Nanobody variants against a winged helix DNA-binding domain-containing protein

The target is a winged helix DNA-binding domain-containing protein. Its site combines a helical face with a neighbouring loop of charged and hydrophobic residues.

Target sequence: MTREQQRDPGADGAAPDAYPTNGLDDTVHQRHRLGILTIAAEVERVEVAYLRDALELTAGNLSRHVSVLEEADLVEVEKGYHGRRPRTWIRITEAGRRALHAELDALQELLRRHRQAGAAH

Starting nanobody: QVQLQESGGGLVQPGGSLRLSCAASGFTFSLYAMSWVRQAPGEGREWVSSISYNGGITYYADSVKGRFTIARDNVKNTLYLLMDSLKSDDTAVYYCARGHPRFTYEASSWGQGTQVTVSS

All structures and binding effects here are computed, not measured. Numbering is sequential along each chain and follows no antibody scheme.

Initially, the binder's CDR1 and CDR2 lie along the target helix spanning Glu94 to Asp105, while CDR3 meets target Glu42, Val43 and Glu44. Each design is built from and compared with the incumbent, the best design so far.

1. Y53T in CDR2 makes predicted binding far weaker. Binder Tyr53 rests against target His101 and hydrogen-bonds to Asp105, whereas the threonine variant cannot be placed reliably. A short side chain probably cannot replace the ring's packing.

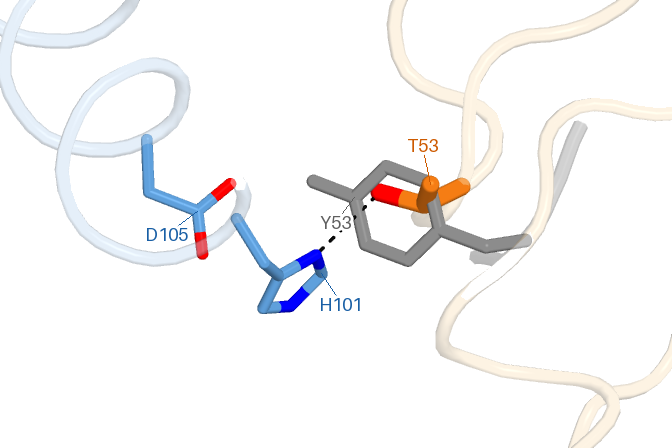
Y53T beside target His101 and Asp105, with the old side chain gray, the new one orange and target residues blue. Here and below, any dashes link polar atoms that lie close in one sampled model; the text follows the consensus of the predictions, so the two can differ.

2. With S30H in CDR1 and Y53T together, the modelled interface deteriorates sharply. Binder Ser30 only grazes target His101, and histidine there does not make up for losing the tyrosine: no dependable binding arrangement emerges.

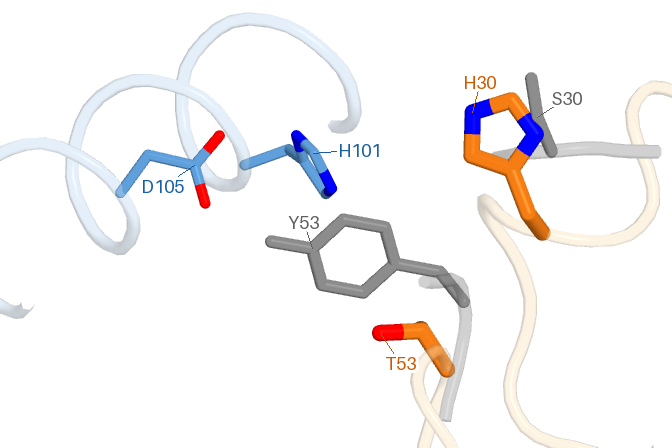
Y53T and S30H near target His101 and Asp105.

3. G99N in CDR3 strengthens predicted binding, and this design becomes the incumbent. Glycine has no lasting contact, but Asn99 fits against target Glu42, Val43 and Glu44 and hydrogen-bonds to Glu44 and Arg97. Its amide, both donor and acceptor, seems suited to linking loop and helix. Elsewhere, binder Tyr32 gains a hydrogen bond to target Glu94, while Tyr53 loses its bond to Asp105.

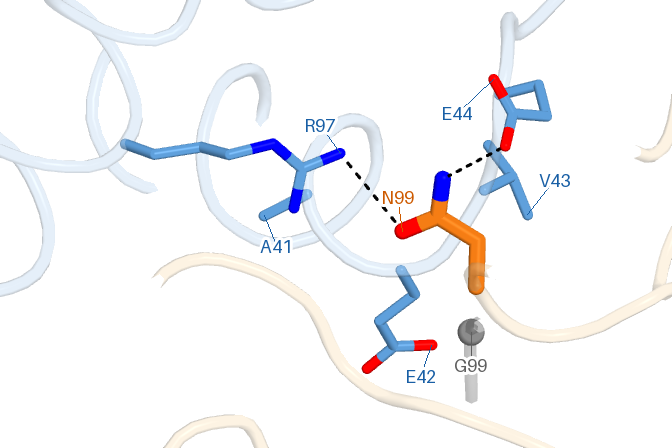
G99N among target Glu42, Val43, Glu44 and Arg97.

4. L31E in CDR1 with S109N in CDR3 leaves the modelled interaction much weaker, and the binder's placement uncertain. Binder Leu31 lies against target Glu94, Arg97 and Arg98, while Ser109 merely brushes Glu44. A charge may be poorly tolerated against the carbon stems of those helix residues, although neither mutation is tested alone.

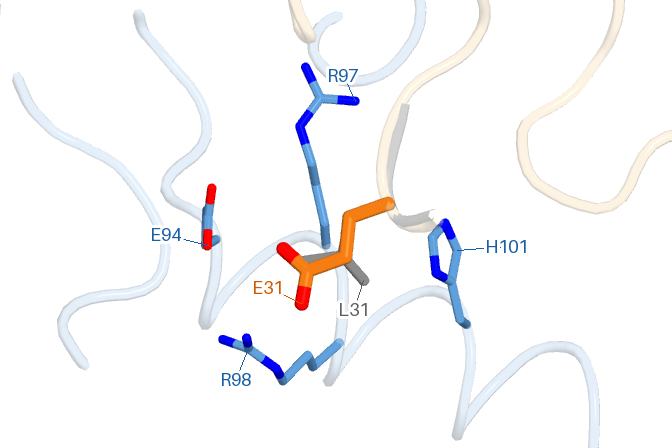
L31E laid onto the earlier pose, with target Glu94, Arg97, Arg98 and His101.

5. After R102K in CDR3, predicted binding is essentially unchanged, and the incumbent stays. Binder Arg102 has only marginal contact with target Val43 and Tyr50, and lysine has none that persists. This side chain appears peripheral.

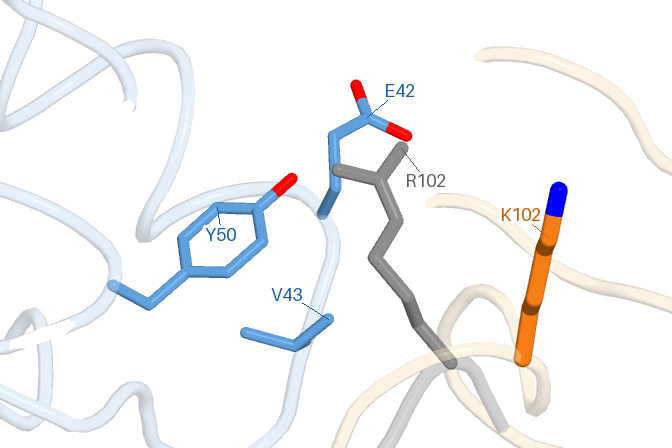
R102K near target Glu42, Val43 and Tyr50.

6. N99D weakens the modelled interaction. Binder Asp99 still meets target Glu42 and Val43 and forms a salt bridge with Arg97, but gives up Glu44. A carboxylate cannot donate the amide's hydrogen bond and probably repels that glutamate. Binder Tyr53 regains its bond to target Asp105, while Tyr32 loses its bond to Glu94 and Phe103 its packing against Tyr50.

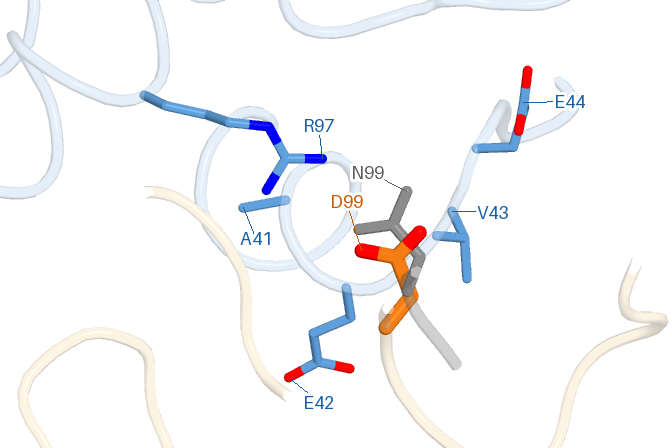
N99D among target Glu42, Val43, Glu44 and Arg97.

7. With T28E in CDR1 and S108R in CDR3, predicted binding is stronger, and both are carried forward. Binder Thr28's hydrogen bond to target Glu94 gives way to a glancing contact, and position 108 has no steady partner before or after. The contacts do not explain the gain.

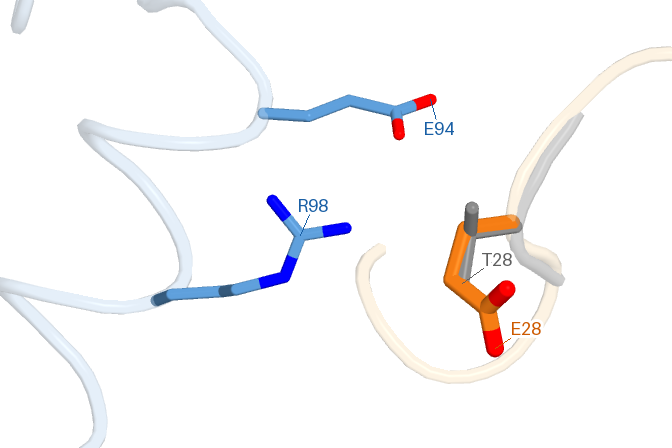
T28E beside target Glu94 and Arg98.

8. Combining L31H, Y32W and Y53Q makes predicted binding far weaker, with no trustworthy model of the complex. In the incumbent, Leu31 spans the target helix from Glu94 to His101, Tyr32 engages Glu94 and Arg97, and Tyr53 covers His101. The mutations probably disturb this whole patch, and their effects cannot be separated.

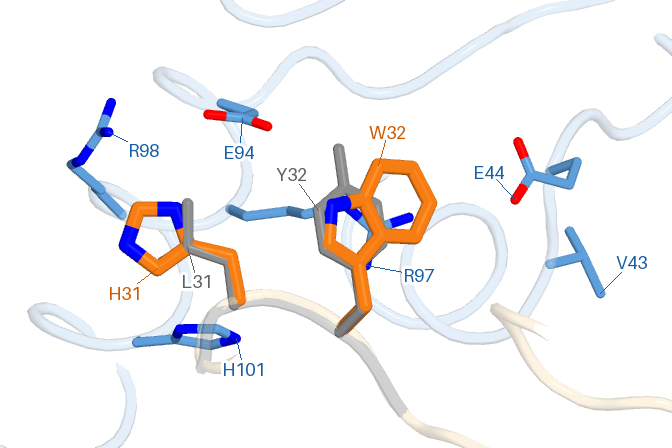
L31H and Y32W laid onto the earlier pose, with target Glu94, Arg97, Arg98 and His101.

9. Under L31F plus R98S in CDR3, the modelled interface deteriorates severely, leaving no reliable placement. Phenylalanine may crowd the helix where leucine fits, and serine cannot reproduce binder Arg98's salt bridge with target Glu44. Either could be responsible.

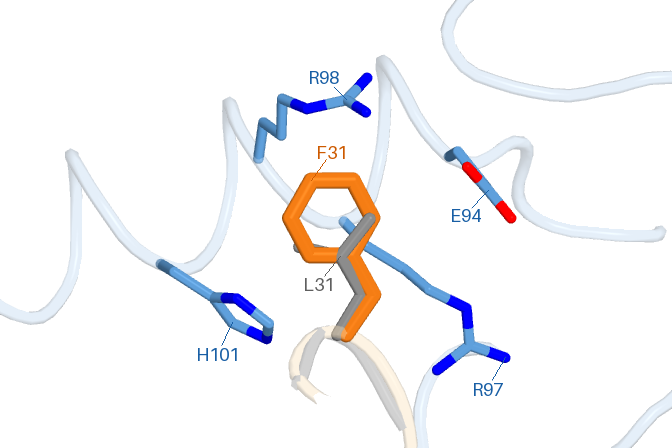
L31F laid onto the earlier pose, with target Glu94, Arg97, Arg98 and His101.

10. E28T, Y53W and A107D together improve the modelled interface, giving a new incumbent. The restored Thr28 again hydrogen-bonds to target Glu94, and Trp53 keeps an aromatic face against His101. In CDR3, Asp107 forms a salt bridge with target Arg45, where alanine has no stable contact. Each may contribute, but none is isolated.

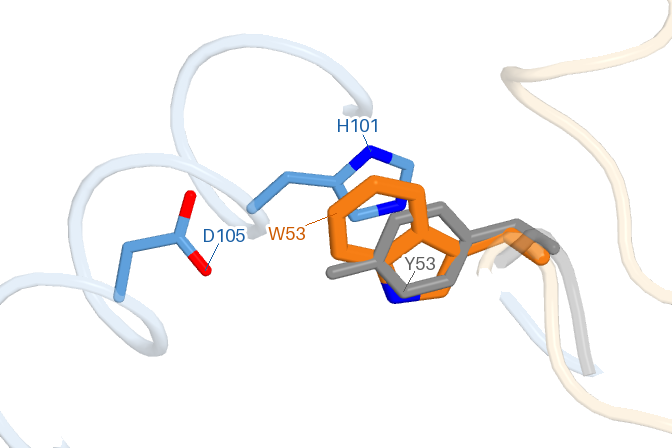
Y53W beside target His101 and Asp105.

11. R98S alone makes the modelled interaction much weaker. The binder loses the arginine that pairs with target Glu44 and no longer finds a convincing position. This suggests that the salt bridge is an anchor, and that R98S could account for design 9 without L31F.

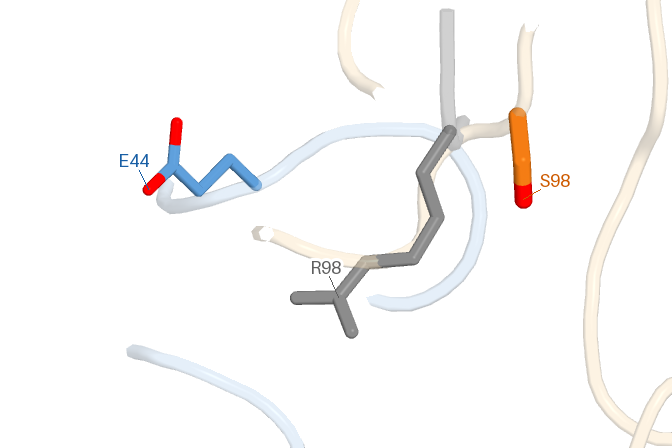
R98S opposite target Glu44.

12. With L31Q, W53S and D107Q, predicted binding is far weaker and the geometry unresolved. Polar side chains replace the binder's leucine and tryptophan against the target helix, and the charge facing Arg45 disappears. Lost packing and lost charge pairing are both plausible causes.

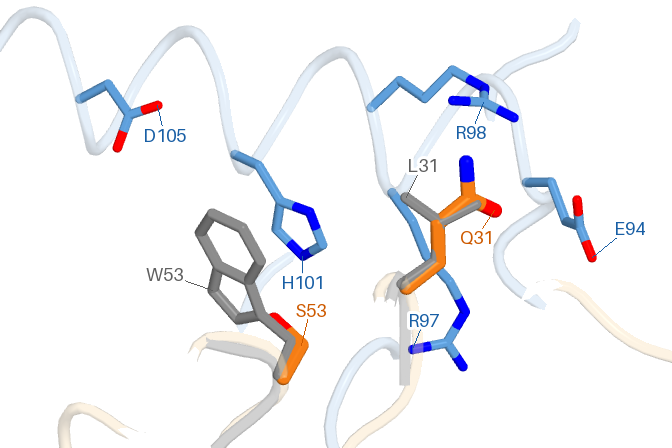
L31Q and W53S laid onto the earlier pose, with target Glu94, Arg97, Arg98, His101 and Asp105.

13. R98P with F103Y, both in CDR3, greatly weakens the modelled interaction. Proline loses the bridge to target Glu44. Binder Phe103 nestles against target Val43, Val46 and Tyr50, whereas tyrosine only skims Val43. Binder Asn99 also loses its hydrogen bonds to Glu44 and the Val43 backbone, and Tyr32 its packing against Glu94. Proline may distort CDR3, and the hydroxyl may suit the hydrophobic patch poorly.

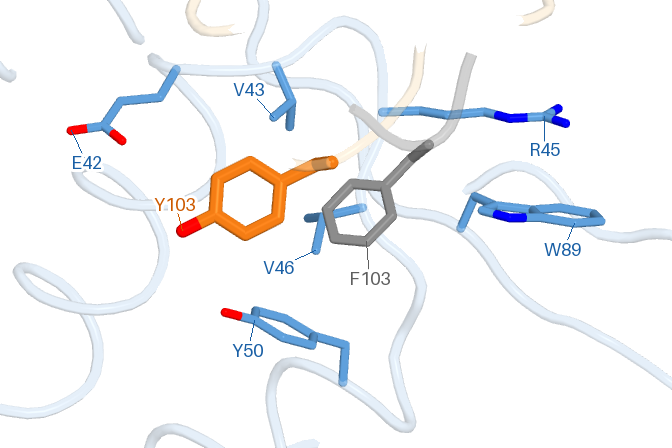
F103Y near target Val43, Val46, Tyr50 and Trp89.

14. When R98S, F103L and D107N are combined, the modelled interface deteriorates drastically, with no credible arrangement. The binder gives up its charged partners for target Glu44 and Arg45, along with the ring against Val43, Val46 and Tyr50. Since R98S alone is so damaging, this says little about the other mutations.

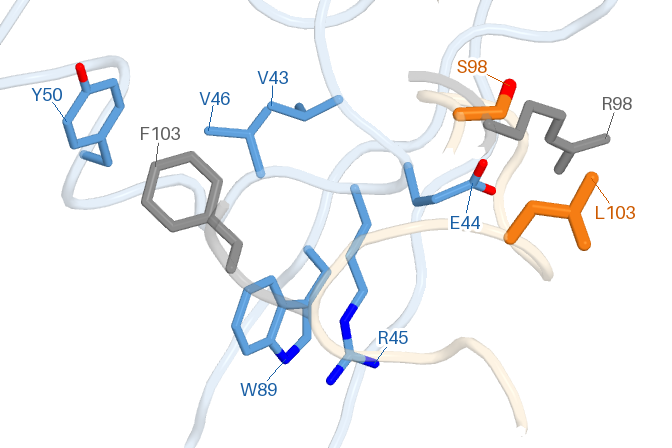
F103L and R98S laid onto the earlier pose, with target Val43, Glu44, Val46 and Tyr50.

15. R98K makes predicted binding much weaker. Lysine keeps the charge but scarcely reaches target Glu44. Binder Tyr32 also loses its packing against Glu94, and Phe103 against Val46 and Tyr50. Arginine's length and forked hydrogen-bonding group seem to hold the surrounding interface in place.

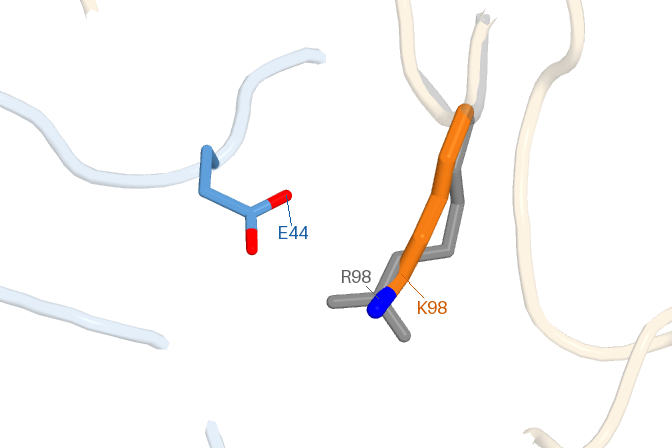
R98K opposite target Glu44.

The best overall is design 10, which differs from the start by Y53W, G99N, A107D and S108R. Its predicted binding is far stronger than the start's, and its interface is modelled with confidence.

Final nanobody: QVQLQESGGGLVQPGGSLRLSCAASGFTFSLYAMSWVRQAPGEGREWVSSISWNGGITYYADSVKGRFTIARDNVKNTLYLLMDSLKSDDTAVYYCARNHPRFTYEDRSWGQGTQVTVSS

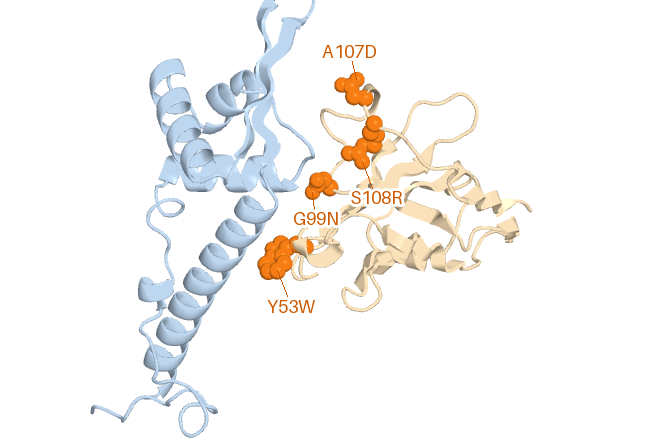
The final complex, with the target pale blue, the binder pale orange and side chains that differ from the start as orange spheres.

Around the target loop, the predictions favor arginine at binder position 98 to pair with Glu44, and a neutral amide at 99 to link Glu44 with Arg97. Along the helix, they favor an aromatic residue at 53 against His101. Single mutations support all of these positions.

With less certainty, because the evidence comes from combined mutations, they favor binder Leu31 and Tyr32 against the helix, Phe103 on the patch of target Val43, Val46 and Tyr50, and an acid at 107 facing Arg45. Binder positions 28 and 102 look more tolerant, and Arg108 has no evident contact role.

The changes to avoid are replacing binder Arg98, even with lysine, putting an acid at 99, and shrinking 53 to a small polar residue. Polar or charged residues at 31 also deserve caution.